Engineer: The target is an HTH merR-type domain-containing protein from Actinomycetes.

Target sequence: MRIGEFARRTGVSERALRYYEEQGLLTPERRPSGYRVYGDADVAAVRRIRILLGAGLNTAQILEILPCIVDEDGWLTPDCPELVEALREQRARIDSAIGELESTRANLDTIIGREKAAVSRGTRPPS

Starting binder: NEFEEEYGFKGNFLAFFQAQQEVQDLFLHADDDEDDEELEQELIRRFKRYYPDYSDEDISAFIDYAL

Predicted complex (target, then binder):
Amino acid sequence: MRIGEFARRTGVSERALRYYEEQGLLTPERRPSGYRVYGDADVAAVRRIRILLGAGLNTAQILEILPCIVDEDGWLTPDCPELVEALREQRARIDSAIGELESTRANLDTIIGREKAAVSRGTRPPS
Amino acid sequence: NEFEEEYGFKGNFLAFFQAQQEVQDLFLHADDDEDDEELEQELIRRFKRYYPDYSDEDISAFIDYAL
Repeated sequence: MRIGEFARRTGVSERALRYYEEQGLLTPERRPSGYRVYGDADVAAVRRIRILLGAGLNTAQILEILPCIVDEDGWLTPDCPELVEALREQRARIDSAIGELESTRANLDTIIGREKAAVSRGTRPPS
Repeated sequence: NEFEEEYGFKGNFLAFFQAQQEVQDLFLHADDDEDDEELEQELIRRFKRYYPDYSDEDISAFIDYAL
């Protein structure tokens, strides 16, 4: 498919797709006329890029992980201990942030529960 | 990481992560009719919502890092 259809299918702007190619993360085939042709492998590649970006990596860091990919599921790489440790550190930071957000939610639940108790005491409806 | 520490993000991971995600989201969903200058100015404006004291040069460097 051409870049316009590929952008619509992946939900990614044409500008971002060209940038990912420029950074070495995508390698779409070229027709003799020079325009790009995208296939299902490119759809999967964009999905993986978005997952890694969503985990807090940038394109340069994603590119570094590519040589560490082992063909088991095509995803994990045990061969780059320094990179794995950086990913574990990122995961630990995310776990900490989740804990903070859970505490914030629990505080709101307590406040909301006090409103319900106050409304129940002050506005007893007749049956 | 080193960029987090250089730009004063140390110990404020959630704010750094959210800023990075917002830059990437705007870039991923940018209007293809929008020129590059308009997109960069939108990114700078949104970044300043979280970090109003940073210079445009520092914000531009963060945008390059985040992408």

Analyst: Every structure and binding outcome here is computed rather than measured.

Engineer: Is mutating the binder's Asp32 to Gly and Ala66 to Ser harmful or helpful?

Analyst: Neither, by prediction. Loop residue Asp32 hydrogen-bonds to the backbone of target Glu14 but sits near its negative charge. Glycine removes both bond and repulsion, which may cancel out. Position 66 grazes target Asn58 either way. Only improvements carry forward, so the starting design remains the incumbent.

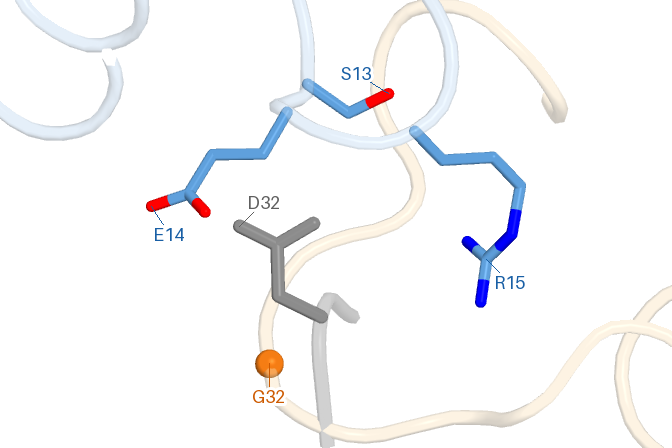
Asp32 to Gly, with the old side chain gray, the new orange, and target Ser13, Glu14 and Arg15 blue. Throughout, dashed lines are the polar contacts of just the one model drawn; some don't hold up in repeat predictions, and the text doesn't count them.

Engineer: Would Leu14 to Phe with Gln24 to Met make binding worse or better?

Analyst: Neither, as modelled. In helix 2, Phe14 rests on target Leu101 as leucine does. Met24 keeps the packing on target Leu53 but loses glutamine's hydrogen bond to the target's Leu57 backbone, which seems dispensable.

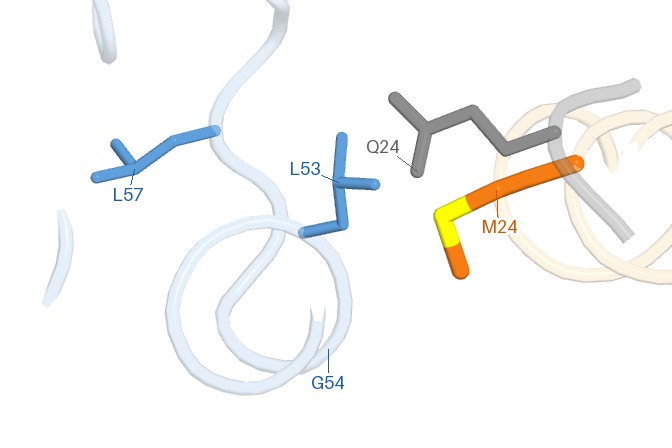
Gln24 to Met beside target Leu53, Gly54 and Leu57.

Engineer: Does Gln20 to Arg with Leu26 to Ile make a better binder?

Analyst: No, a worse one is predicted. Gln20, in helix 2, lies against target Gly56 and hydrogen-bonds to its backbone, while Leu26 makes no lasting contact. Arginine may fit that close approach poorly, but the mutant has no reliable pose to inspect.

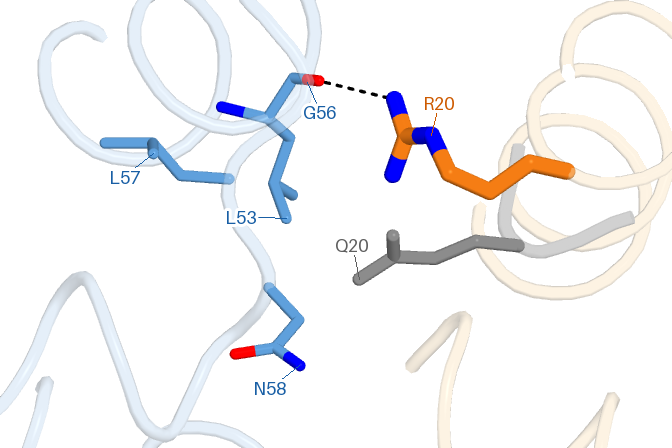
Gln20 to Arg near target Leu53, Gly56, Leu57 and Asn58.

Engineer: Is the binder improved by Phe13 to Met and Gln20 to Glu?

Analyst: It appears not; predicted binding worsens greatly. The incumbent's Phe13, in helix 2, lies on target Gln90, Arg93 and Ile94. Methionine gives up that ring, and glutamate could bring charge against target Gly56. The mutant's placement is uncertain, and either could be responsible.

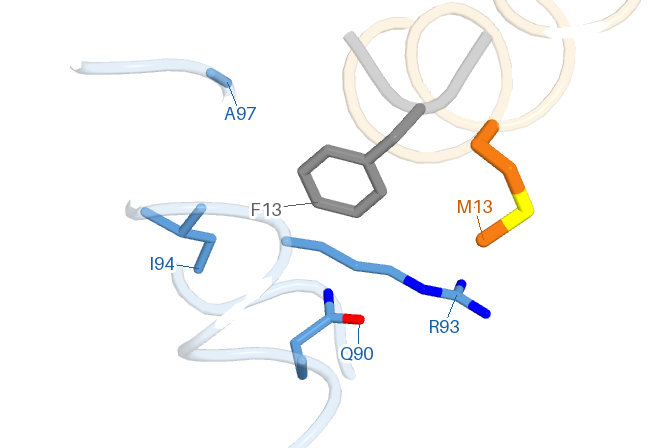
Phe13 to Met, overlaid on the incumbent's pose, with target Gln90, Arg93, Ile94 and Ala97.

Engineer: I only have budget for mutants that improve binding. Does Phe17 to Ile with Asp32 to Asn qualify?

Analyst: It doesn't; computed binding goes down, and no dependable pose emerges. Phe17, in helix 2, covers target Gly56, where a flat ring may fit better than branched isoleucine. Position 32 tolerates glycine, which casts suspicion on Ile17 without isolating it.

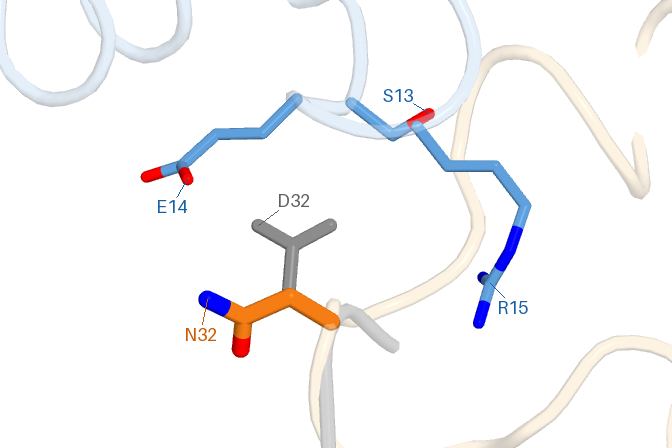
Asp32 to Asn, overlaid on the incumbent's pose, with target Ser13, Glu14 and Arg15.

Engineer: Claim: the mutant with Ala30 to Thr and Glu34 to Gln binds about as well as the incumbent. True or false?

Analyst: True, as predicted. Both are loop positions. Residue 30 only brushes target Ser13 and Arg15, and residue 34 bonds to that arginine through its backbone, which glutamine also supplies.

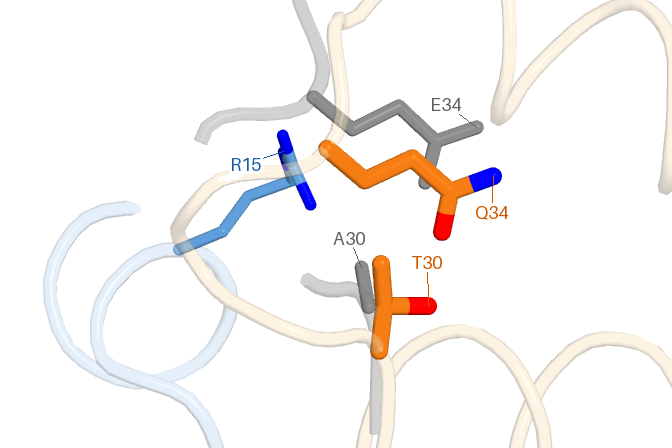
Ala30 to Thr and Glu34 to Gln beside target Arg15.

Engineer: Is Asn1 to Ser with Glu4 to Leu harmful or helpful?

Analyst: Apparently neither, in the model. Ser1 loses a faint contact with target Arg93, and Leu4, in helix 1, cannot form glutamate's salt bridge to it. That bridge seems to add little, although new contacts from binder Asp32 to target Ser13 and Arg15 could compensate.

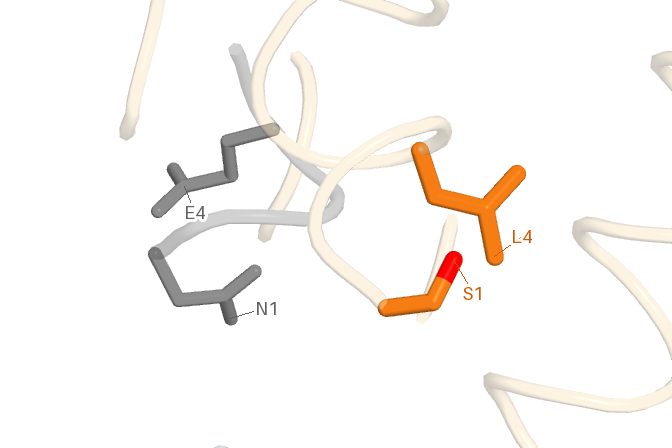
Asn1 to Ser and Glu4 to Leu, with the incumbent overlaid on the mutant's pose.

Engineer: Hypothetically, would Asn1 to Val and Leu67 to Lys make binding worse or better?

Analyst: Neither is expected. Position 1 still skims target Arg93. At the other terminus, Lys67 retains the backbone bonds to target Thr59 and the packing on target Tyr19, probably because its hydrocarbon stem can stand in for leucine.

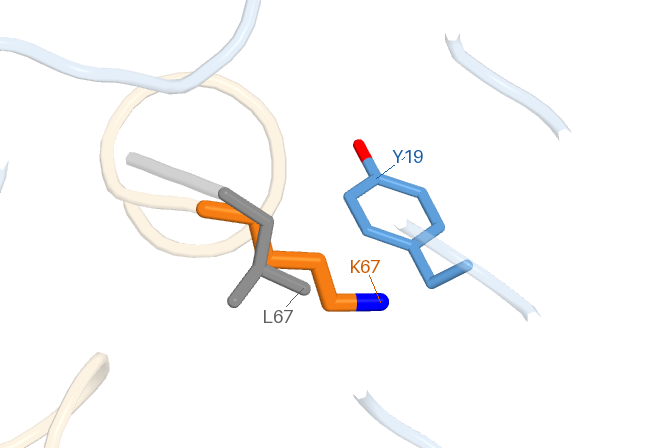
Leu67 to Lys beside target Tyr19.

Engineer: Does Phe13 to Arg with Gln24 to Leu make a better binder?

Analyst: No, it's predicted to be about the same. Arg13 leaves the patch around target Ile94 and just reaches target Ser96 and Glu100. Leu24 keeps target Leu53 but loses the hydrogen bond. The ring looks replaceable, though contacts gained by binder His29 and Asp32 may mask a cost.

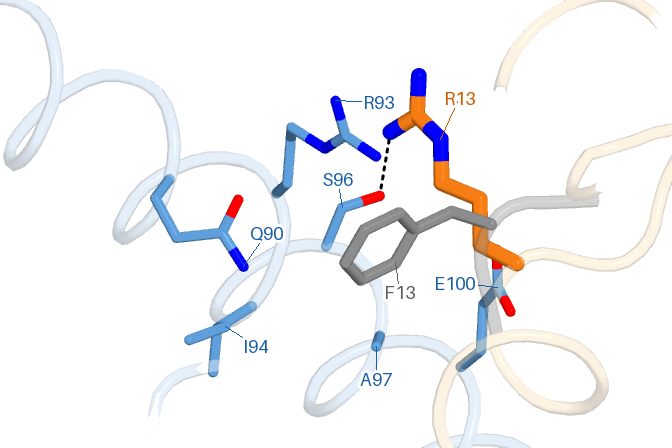
Phe13 to Arg among target Gln90, Arg93, Ile94, Ser96 and Glu100.

Engineer: Is the binder improved by Gln20 to Asp and Leu28 to Ala?

Analyst: It appears not; modelled binding falls sharply, with no trustworthy pose. Leu28, in helix 2, nestles against target Val12 and Tyr20, which alanine is probably too short to reach. Binder Gln20 is replaced too, so the effects cannot be separated.

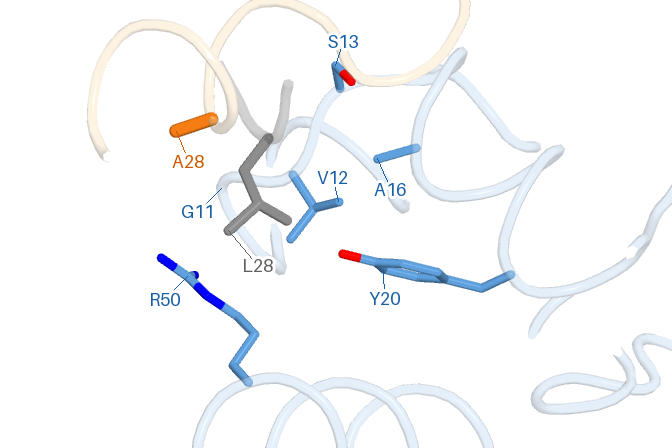
Leu28 to Ala, overlaid on the incumbent's pose, with target Val12, Ser13 and Tyr20.

Engineer: Does Leu28 to Met with Glu40 to Met qualify for my improvements-only budget?

Analyst: It qualifies; predicted binding goes up, and both mutations enter the incumbent. Met28 keeps the backbone bonds to target Ser13, while its packing shifts from target Val12 and Tyr20 to Arg50 and Leu53. Binder His29 gains a bond to the target's Gly11 backbone, and binder Asp32 adds contacts with target Ser13 and Arg15. Flexible methionine may fit this site better, although Met40, in helix 3 and off the interface, could contribute.

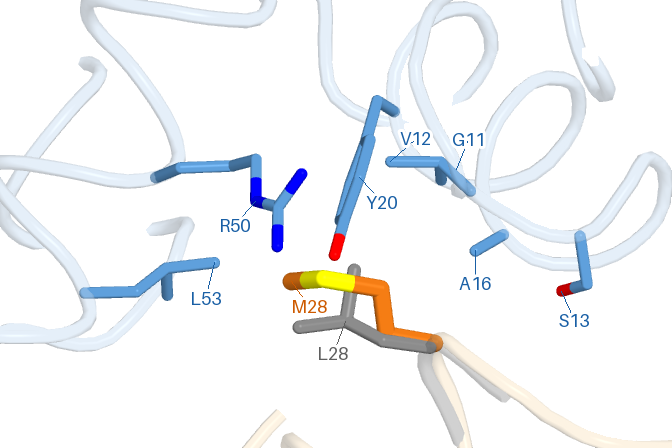
Leu28 to Met among target Val12, Ser13, Tyr20, Arg50 and Leu53.

Engineer: Claim: Phe27 to Tyr with Tyr65 to Arg binds about as well as this incumbent. True or false?

Analyst: False; it's computed to bind worse. Tyr27, in helix 2, still lies on target Arg15, Ala16 and Tyr19, and Arg65, in helix 4, keeps the backbone bond to target Asn58. Binder Glu4 and Gln24 lose polar contacts, but those seem dispensable in earlier mutants, so the contacts leave this unexplained.

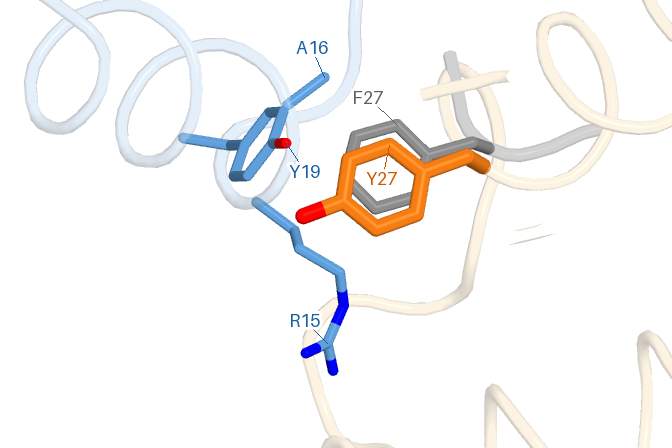
Phe27 to Tyr beside target Arg15, Ala16 and Tyr19.

Engineer: Is Asp32 to Tyr with Asp35 to Glu harmful or helpful?

Analyst: Harmful, the prediction suggests. Tyr32 loses aspartate's hold on target Ser13, Glu14 and Arg15. Glu35 loses a light touch on that arginine, and binder Glu34 loses its backbone bond to it. Since glycine at 32 is tolerated, bulk may be disturbing the loop, though either mutation could matter.

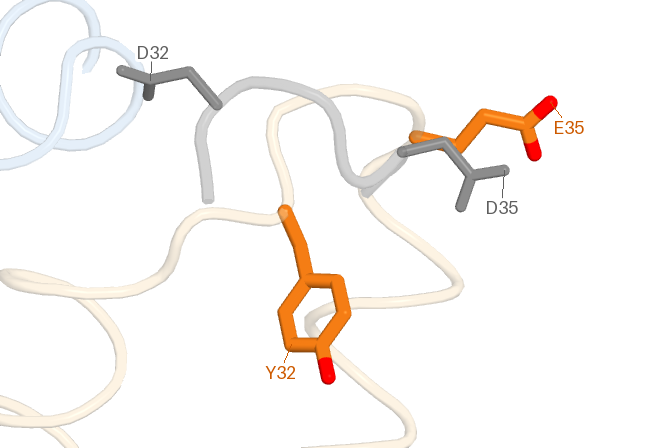
Asp32 to Tyr and Asp35 to Glu, with the incumbent overlaid on the mutant's pose.

Engineer: Would Gln20 to Lys and Met28 to Glu make binding worse or better?

Analyst: Far worse, by prediction, and the binder cannot be placed with confidence. Both put charge where neutral side chains pack, position 20 on target Gly56 and position 28 on target Arg50 and Leu53. Stripping water from those charges may be costly.

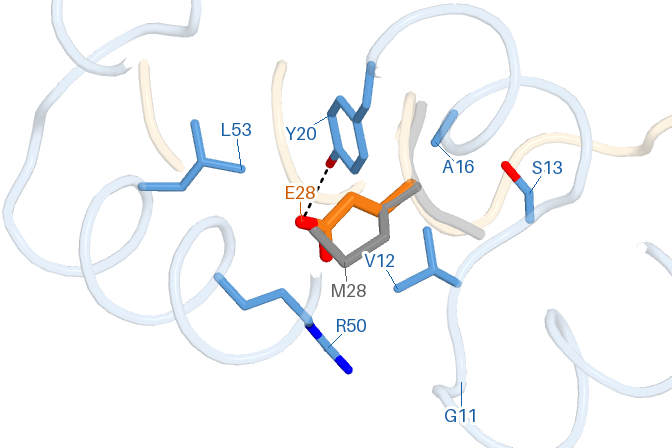
Met28 to Glu among target Val12, Ser13, Arg50 and Leu53.

Engineer: Does Phe13 to Asp with Leu39 to Glu make a better binder?

Analyst: No, a worse one in the model. Asp13 stays on target Arg93 but trades packing on target Ile94 and Ala97 for hydrogen bonds with target Ser96 and Glu100. Glu39, in helix 3, still leans on target Arg15. Binder Glu4, Gln24 and His29 lose polar contacts. Arginine at 13 is tolerated, so added negative charge may matter more than the missing ring.

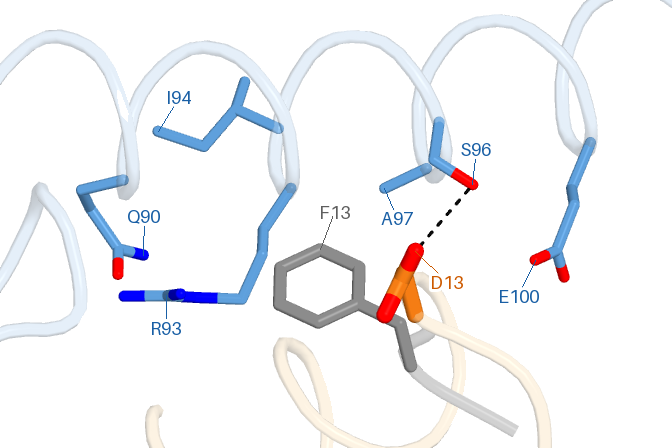
Phe13 to Asp among target Arg93, Ile94, Ser96, Ala97 and Glu100.

Engineer: Is the binder improved by Gln20 to Asn and Leu39 to Lys?

Analyst: It appears not; expected binding drops steeply, leaving no credible pose. Asparagine keeps the amide but may be too short to settle on target Gly56. Lysine could also repel target Arg15, which Leu39 rests against.

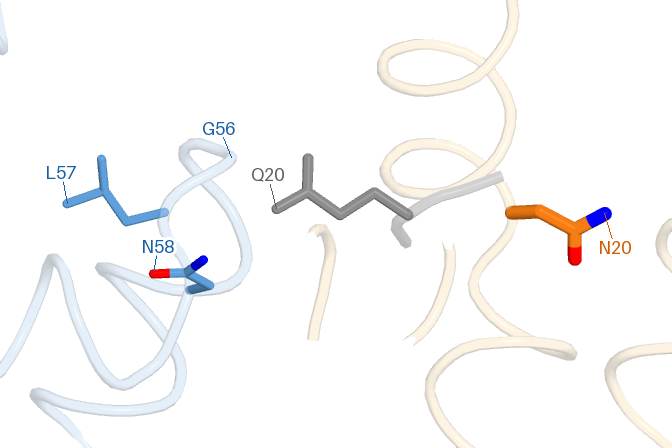
Gln20 to Asn, overlaid on the incumbent's pose, with target Gly56, Leu57 and Asn58.

Engineer: On the same budget, does Leu43 to Met with Phe62 to Ile qualify?

Analyst: It qualifies; predicted binding rises greatly, and both join the incumbent. Neither position, in helices 3 and 4 respectively, has a stable target contact before or after. Binder Gln20 and Gln24 even lose their bonds to the target backbone, so contacts don't explain the gain. Repacking within the binder may present its binding face better.

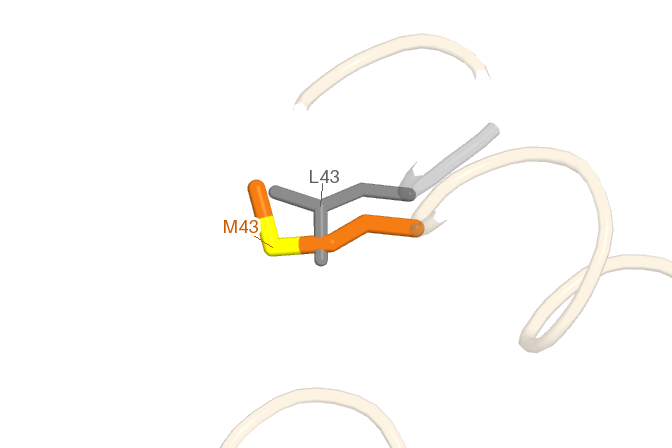
Leu43 to Met in the binder.

Engineer: Claim: Phe9 to Leu with Glu34 to Leu binds about as well as the incumbent. True or false?

Analyst: False; the mutant is predicted to bind better and becomes the incumbent. Leu9 gives up phenylalanine's packing on target Arg93, while Leu34 keeps the backbone bond to target Arg15. Both are loop residues, and no new contact accounts for the gain.

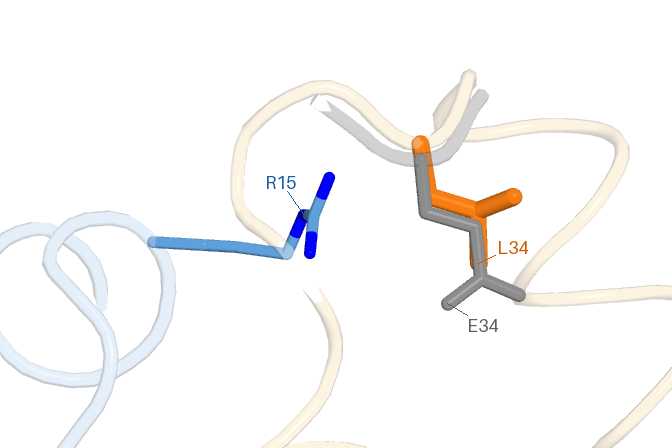
Glu34 to Leu beside target Arg15.

Engineer: Which design is best overall?

Analyst: That last one, predicted to bind far better than the start and with a confidently modelled interface. It carries Phe9 to Leu, Leu28 to Met, Glu34 to Leu, Glu40 to Met, Leu43 to Met and Phe62 to Ile.

Final binder: NEFEEEYGLKGNFLAFFQAQQEVQDLFMHADDDLDDEELMQEMIRRFKRYYPDYSDEDISAIIDYAL

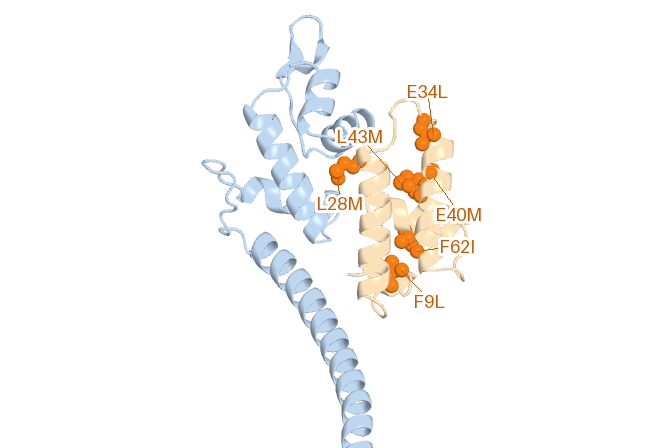
The final complex, with the target pale blue, the binder pale orange and side chains that differ from the start as orange spheres.

Engineer: What does this target want from a binder?

Analyst: The predictions favor largely uncharged packing along helix 2. Binder Phe13 and Leu14 cover the target helix from Arg93 to Leu101, binder Phe17 and Gln20 lie on target Gly56, and binder Gln21 and Gln24 meet target Leu53. They favor phenylalanine at 27, against target Arg15, Ala16 and Tyr19, and a flexible hydrophobic residue at 28, ending up against target Val12 and Arg50.

Beyond that helix, binder Asp32, Asp36 and Leu39 engage target Arg15 through a hydrogen bond, a salt bridge and packing. Binder positions 34 and 67 bond through their backbones and accept different side chains. Hydrophobic swaps off the interface are also worth exploring, since the largest predicted gain comes from such a pair.

The predictions disfavor every mutant that replaces Gln20, probably for reasons of fit, as its hydrogen bond is absent from the best design. They also disfavor mutants with alanine or glutamate at 28, aspartate at 13, isoleucine at 17, tyrosine at 27 or 32, or charge at 39. Every mutation comes paired with another, so each preference remains an inference.